Substitutions in a minibinder against [ribosomal protein bS18]-alanine N-acetyltransferase

The site on the target, bacterial [ribosomal protein bS18]-alanine N-acetyltransferase, mixes aromatic and aliphatic side chains with charges of both signs. A binder has to cover the nonpolar surface while leaving the charged groups either a polar partner or access to water.

Target sequence: MSPLDINEVLKIEDESFPKPWAASLFEKELKNPFSLSFVARLNKKDSSKLIGYIVIWLVAEEAHILNIAVHPDYRRKGIGKRLIKFIMDFLLNKSTRAVYLEVRDSNTAAQKLYRGFGFREIGIRKGYYSDNKEDAVVMGFEMNITQNLKLKSQK

Starting design, a helical minibinder of 69 residues: DEDEIEKAMKELAKHARGMSKKELEKAIEKIKKRAKKLGLPDEYHDRMLRLIKKHKDNEEVLKQIAKAF

Predicted complex (target, then binder):
Amino acid sequence: MSPLDINEVLKIEDESFPKPWAASLFEKELKNPFSLSFVARLNKKDSSKLIGYIVIWLVAEEAHILNIAVHPDYRRKGIGKRLIKFIMDFLLNKSTRAVYLEVRDSNTAAQKLYRGFGFREIGIRKGYYSDNKEDAVVMGFEMNITQNLKLKSQK
Amino acid sequence: DEDEIEKAMKELAKHARGMSKKELEKAIEKIKKRAKKLGLPDEYHDRMLRLIKKHKDNEEVLKQIAKAF
Repeated sequence: MSPLDINEVLKIEDESFPKPWAASLFEKELKNPFSLSFVARLNKKDSSKLIGYIVIWLVAEEAHILNIAVHPDYRRKGIGKRLIKFIMDFLLNKSTRAVYLEVRDSNTAAQKLYRGFGFREIGIRKGYYSDNKEDAVVMGFEMNITQNLKLKSQK
Repeated sequence: DEDEIEKAMKELAKHARGMSKKELEKAIEKIKKRAKKLGLPDEYHDRMLRLIKKHKDNEEVLKQIAKAF
């Protein structure tokens, strides 16, 4: 993600969340030394359309998925799955021990998607979302479990 | 006022190592209450404050967090 992406990101953000991030928050993340943000673009001959993005923090050998969205016209086409796969593959090349996220209790589609990648529910944050006091499901993925199984199989 | 919250979080990250766990929790709750009054995104500030608390004794991590502000 670059400063030139922010206007397209904001259009998707405003259509994706009850409490969308402001432009200033995305601009701050571009300056944050442990923040990594990626965009998905649909490229045609002379045009490029931003169709999704993901913002993560990588700090203290932990990764945190903070924000992920897909353009409304491109939802249900596997773009969200591809963004998560890209991040998980990227993190395999890092000293990452775990990946964490929060997701609304009502967002069963996203929860199912994360479980498909091997994320587990590890907790609940009661009344976490201030707009409707909805609980957050905390989900985690432990990279060390995969490494331990791989080492055992090589024996 | 958003700048005030950011300044408060930066100062917290700088000084968290020297605070007791109880002092740190009290300071975190004060910042959370102010952020909610301003209508700021809950998940962003809450996540940052949890990182400060979790890594209170890790100077390198706290230094990275302070640089985010």

All structures and outcomes here are computed predictions, and none comes from an experiment. Each variant is made from and compared with the reference, the best design so far. Target residues are labelled as such, and all others belong to the binder.

1. E43P+D46E is predicted to bind about as well as the starting design, which remains the reference. Both original residues, in helix 3, rest against target Y128. P43 keeps that contact and adds target Y129, whereas E46 only grazes target Y128. Elsewhere, R50 gains a salt bridge to target E102 and P41 leaves target W21, so gains and losses may cancel.

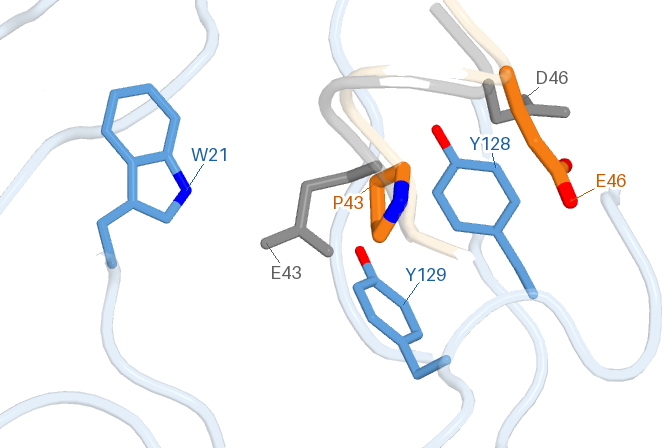
E43P+D46E near target W21, Y128 and Y129, with old side chains in gray, new ones in orange and target residues in blue. These views use one predicted model apiece and draw its polar contacts as dashes; the text counts only contacts that most of the models share.

2. M48L leaves predicted binding essentially unchanged and is not kept. Leucine lies against target F34 and W57 just as methionine does, suggesting that either nonpolar side chain can cover these rings from helix 3.

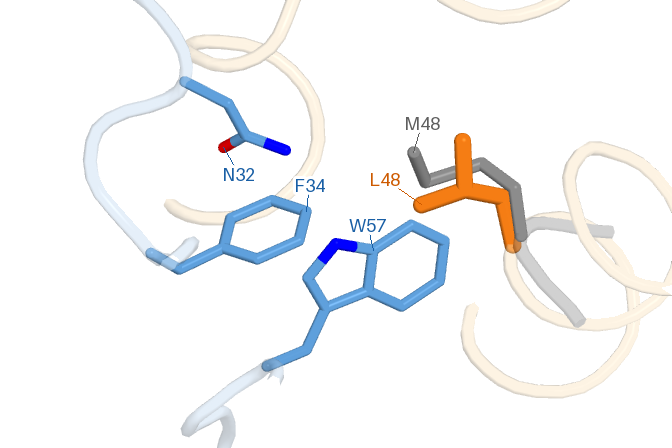
M48L with target N32, F34 and W57.

3. E2L also makes no appreciable difference to predicted binding, and the reference stands. In helix 1, E2 only brushes target S24 and L2 has no lasting partner, consistent with a peripheral position.

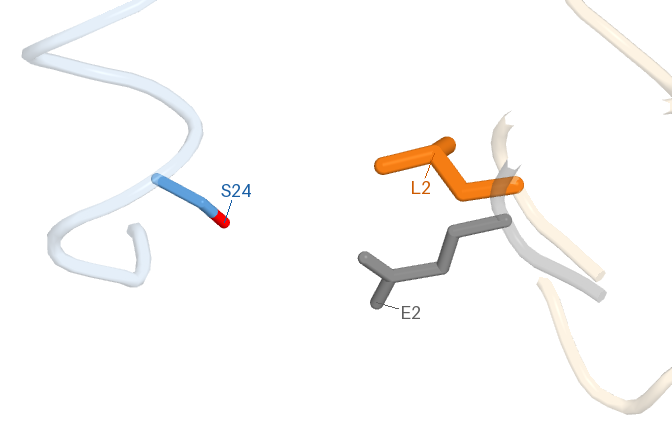
E2L beside target S24.

4. P41L+D46V+R47Y is predicted to bind worse and is set aside. In the reference, loop residue P41 touches target W21 and D46 touches target Y128. From helix 3, R47 runs along target W57, H64 and L66, hydrogen-bonding to that histidine and forming a salt bridge with target E102. The variant cannot be placed reliably on the target, so its contacts are unknown, and no one substitution can be blamed.

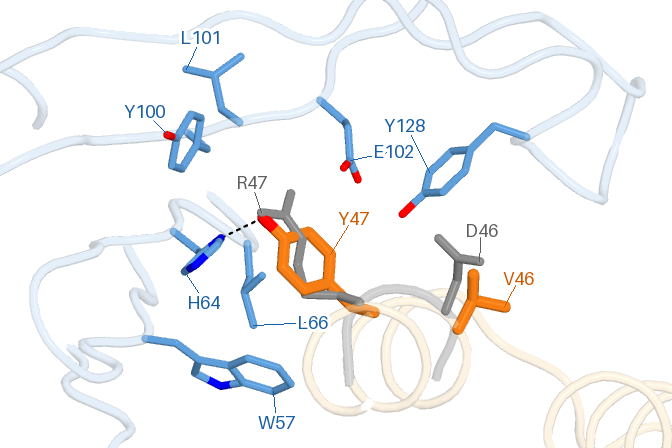
D46V+R47Y among target W57, H64, L66, E102 and Y128.

5. With M48R+Q64S+I65H, the design is predicted to bind worse, leaving the reference unchanged. M48 and the helix 4 residues Q64 and I65 gather around target F34, with M48 also meeting target W57. The variant's binding geometry is uncertain, but charged or polar replacements for methionine and isoleucine plausibly suit this aromatic patch poorly.

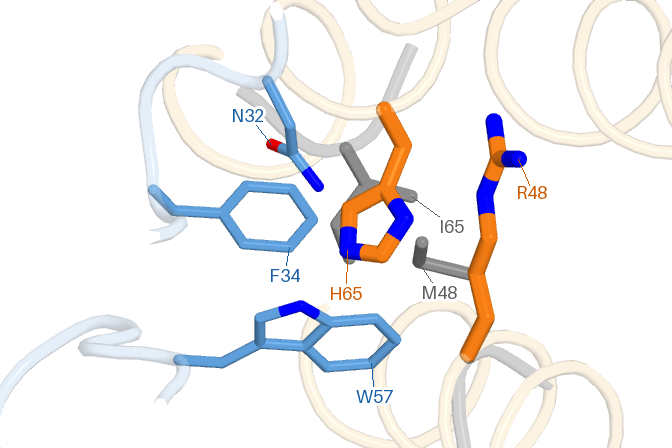
M48R+I65H near target N32, F34 and W57.

6. L51D+Q64H is predicted to bind far worse and is dropped. L51 in helix 3 nestles against target W57, V59 and H64, while Q64 meets target F34. No dependable arrangement emerges for the variant. Stripping water from a carboxylate in largely nonpolar surroundings is a likely cost, although Q64H may contribute.

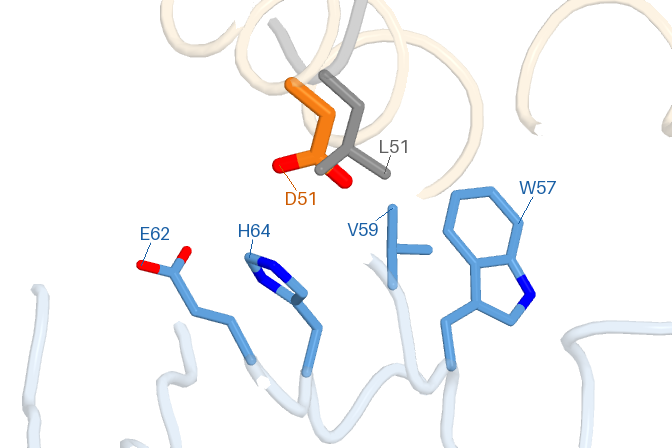
L51D with target W57, V59, E62 and H64.

7. E6D is predicted to bind better and becomes the reference. E6 in helix 1 lies against target K28 and forms a salt bridge with it. Aspartate, shorter by one methylene, keeps the salt bridge without the packing. A less flexible side chain may be cheaper to hold in place, but the contacts alone do not explain the gain.

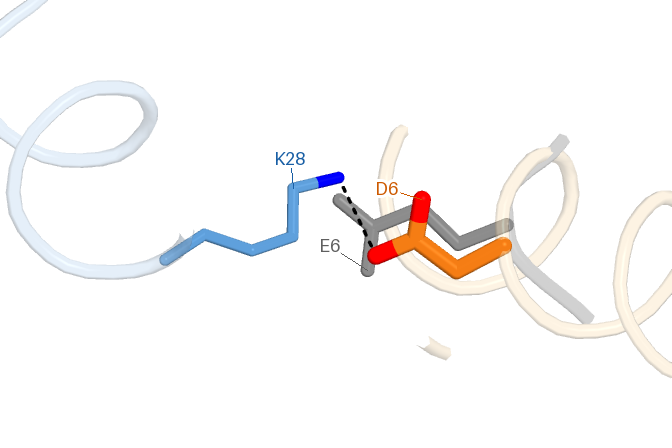
E6D beside target K28.

8. The Y44L+A68I variant is predicted to bind far worse and is not retained. Y44 in helix 3 sits among target W21, L25, W57 and L66 and hydrogen-bonds to target E29, while A68 in helix 4 touches target F34. The variant has no well-defined placement. Leucine lacks both the ring and the hydroxyl, and isoleucine may crowd target F34, so either could be responsible.

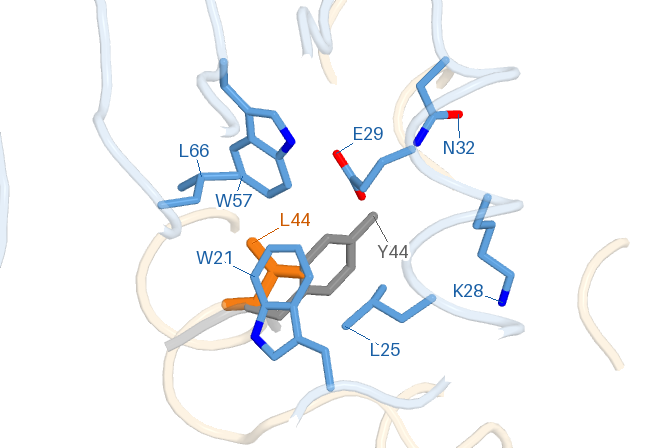
Y44L among target W21, L25, E29, W57 and L66.

9. R47D+F69N is predicted to bind better, and both substitutions are carried forward. D47 stays against target W57 but gives up the arginine's contacts with target H64 and L66 and its salt bridge to target E102. It pairs with target R125 instead, despite the nearby like charge of target E102. At the C terminus, N69 hydrogen-bonds to target K28, where F69 has no steady partner. Either new polar interaction may help.

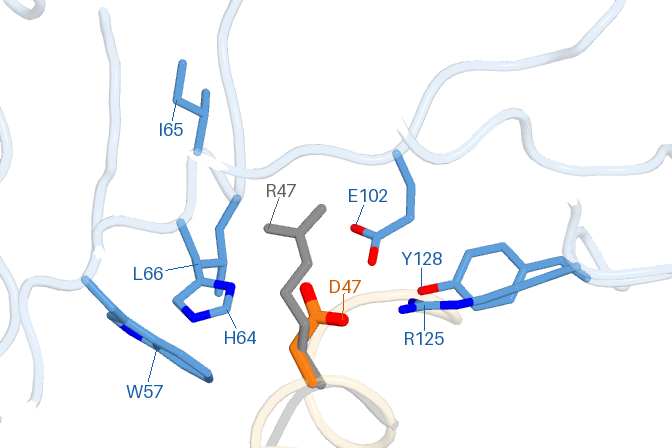
R47D with target W57, H64, L66, E102, R125 and Y128.

10. D6Y+Q64N is predicted to bind far worse, so the reference holds. Y6 lies against target L25 and K28 but cannot form the aspartate's salt bridge, and the hydrogen bond from N69 to that lysine also disappears. The shorter N64 only skims target P33 and F34, whereas Q64 rests on the phenylalanine. Lost charge pairing and looser packing may both matter.

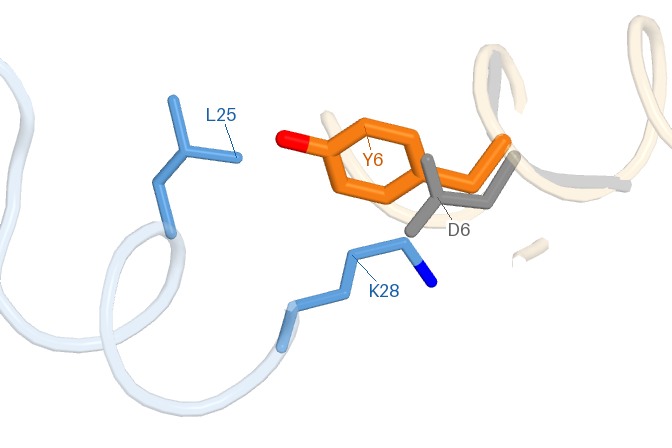
D6Y near target L25 and K28.

11. With E59P, the design is predicted to bind better and becomes the reference. Neither residue at this helix 4 position makes sustained contact with the target. Elsewhere, E43 gains hydrogen bonds to target S130, while D42 loses its bond to that residue's backbone and P41 leaves target W21. Proline may act indirectly by restricting the binder's backbone, though the contacts establish no cause.

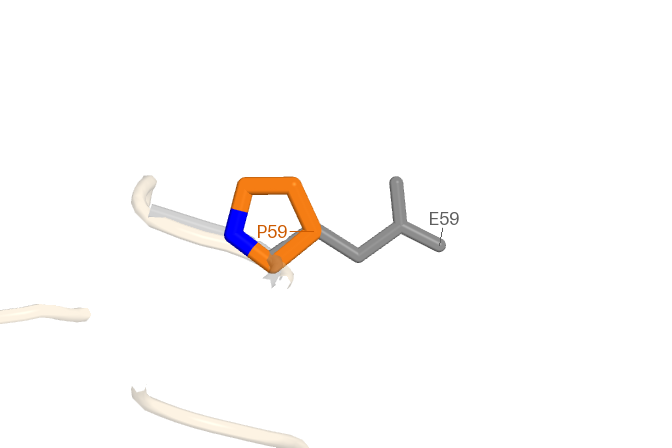
E59P, with no target residue close enough to be drawn.

12. P41D+D42N+H55F is predicted to bind better, and all three substitutions enter the reference. Where P41 now lacks a partner, D41 forms a salt bridge with target K133 and a backbone hydrogen bond with target K19. Position 42 only brushes target S130, before and after. In helix 3, F55 extends the histidine's contact with target V59 to target A60, although L51 leaves target V59. The loop's polar bonds and the wider nonpolar cover are both plausible contributors.

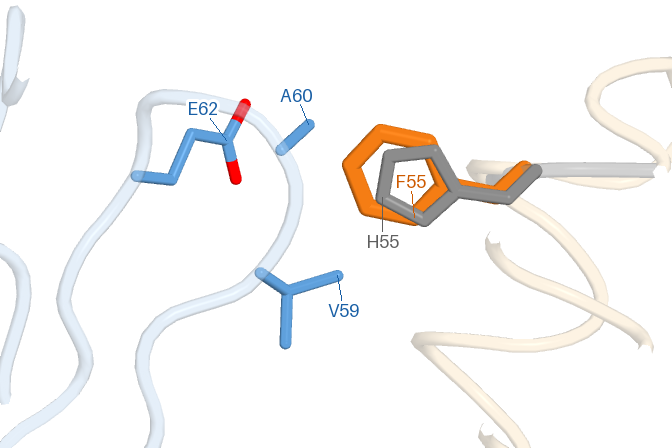
H55F with target V59, A60 and E62.

13. R50Q+V61I+N69E is predicted to bind far worse and is discarded. R50 in helix 3 lies against target R125 despite their like charges, whereas Q50 hardly reaches it. I61 in helix 4 keeps the valine's contact with target V59, and E69 exchanges a hydrogen bond to target K28 for a salt bridge. D47 also regains a salt bridge to target R125 that the current reference lacks. These mostly favorable-looking contacts do not account for so large a decline.

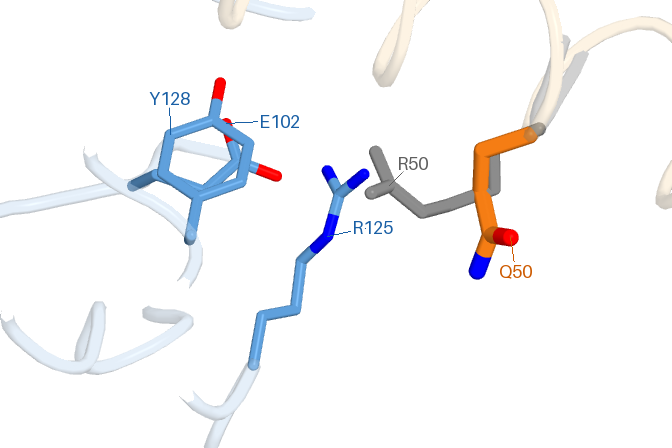
R50Q near target E102, R125 and Y128.

14. Y44Q+L51M is predicted to bind far worse, and the reference stays. Y44 fills the space among target W21, L25, K28, W57 and L66 and bonds to target E29, while L51 meets target F34 and W57. The variant's position on the target is unresolved. Glutamine can hydrogen-bond but, like leucine in variant 8, has no ring. This suggests a need for aromatic bulk, although neither variant changes position 44 alone.

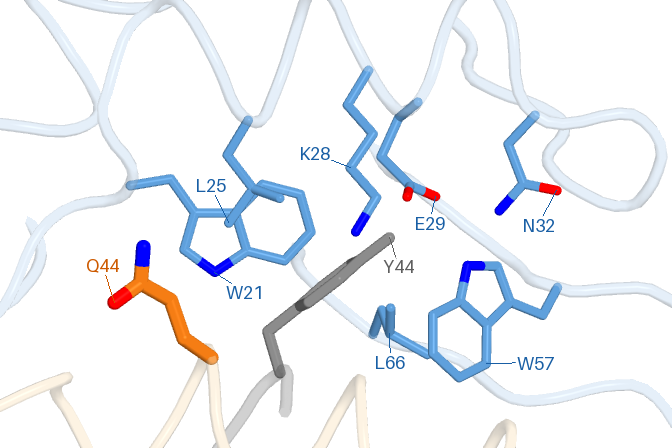
Y44Q, with the variant laid onto the earlier design's pose, among target W21, L25, E29, W57 and L66.

15. The reversal D47R is predicted to bind worse, so aspartate is retained. Arginine keeps contact with target W57, reaches target L66 and restores the salt bridge to target E102. However, the aspartate's packing and hydrogen bond with target Y128 are lost, and Y44 parts from target W21. These losses may outweigh the restored charge pair. As a single substitution, this variant isolates a preference for D47 in the present background.

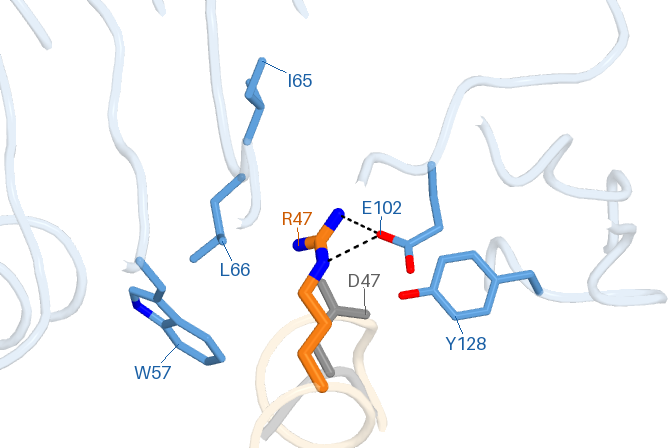
D47R with target W57, L66, E102 and Y128.

16. E43Y is predicted to bind worse and is not adopted. Both residues lie against target Y128 and Y129. Tyrosine adds packing and a hydrogen bond with target W21 but forfeits the glutamate's hydrogen bonds to the side chain and backbone of target S130, which seem to be worth more. Proline may be tolerated here in variant 1 because E43 does not make those bonds in the starting design.

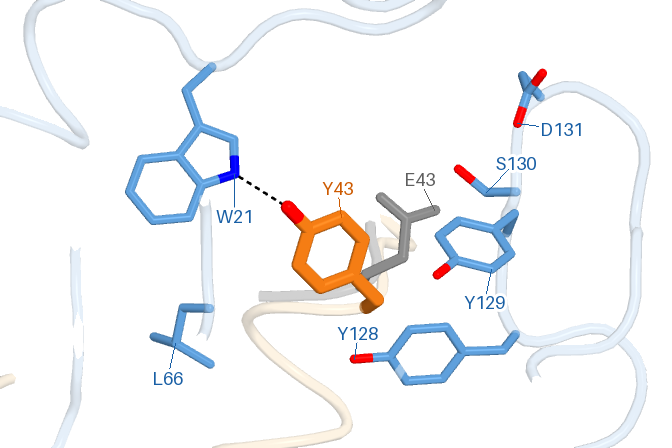
E43Y among target W21, Y128, Y129 and S130.

The best design overall is variant 12, which carries E6D+P41D+D42N+R47D+H55F+E59P+F69N. It is predicted to bind far better than the starting design, and its interface is modelled with confidence.

Final sequence: DEDEIDKAMKELAKHARGMSKKELEKAIEKIKKRAKKLGLDNEYHDDMLRLIKKFKDNPEVLKQIAKAN

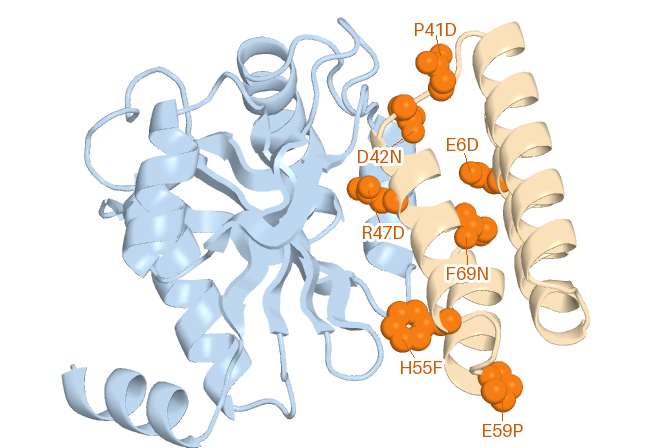
The final complex, with the target in pale blue, the binder in pale orange and side chains that differ from the start as orange spheres.

The predictions favor a largely nonpolar center built on helices 3 and 4. Tyrosine at 44 fits among target W21, L25, W57 and L66 while bonding to target E29. Methionine or leucine at 48 and leucine at 51 cover target F34 and W57, with Q64, I65 and A68 also around target F34. F55 and V61 extend the cover to target V59.

Around this center, the predictions favor acidic and polar side chains: aspartate at 6 and asparagine at 69 for target K28, aspartate at 41 for target K133, glutamate at 43 for target S130, and aspartate at 47 for target Y128. Proline is preferred at 59, away from the contacts. Single substitutions support the choices at 6, 43, 47 and 59 and the latitude at 48, while the rest depend on combined substitutions and modelled contacts.

Changes to avoid, on the same evidence, are removing the ring at 44, placing charge at 48 or 51, giving up the acid at 6, putting tyrosine at 43, and combining R50Q+V61I+N69E. An added salt bridge does not by itself ensure better predicted binding.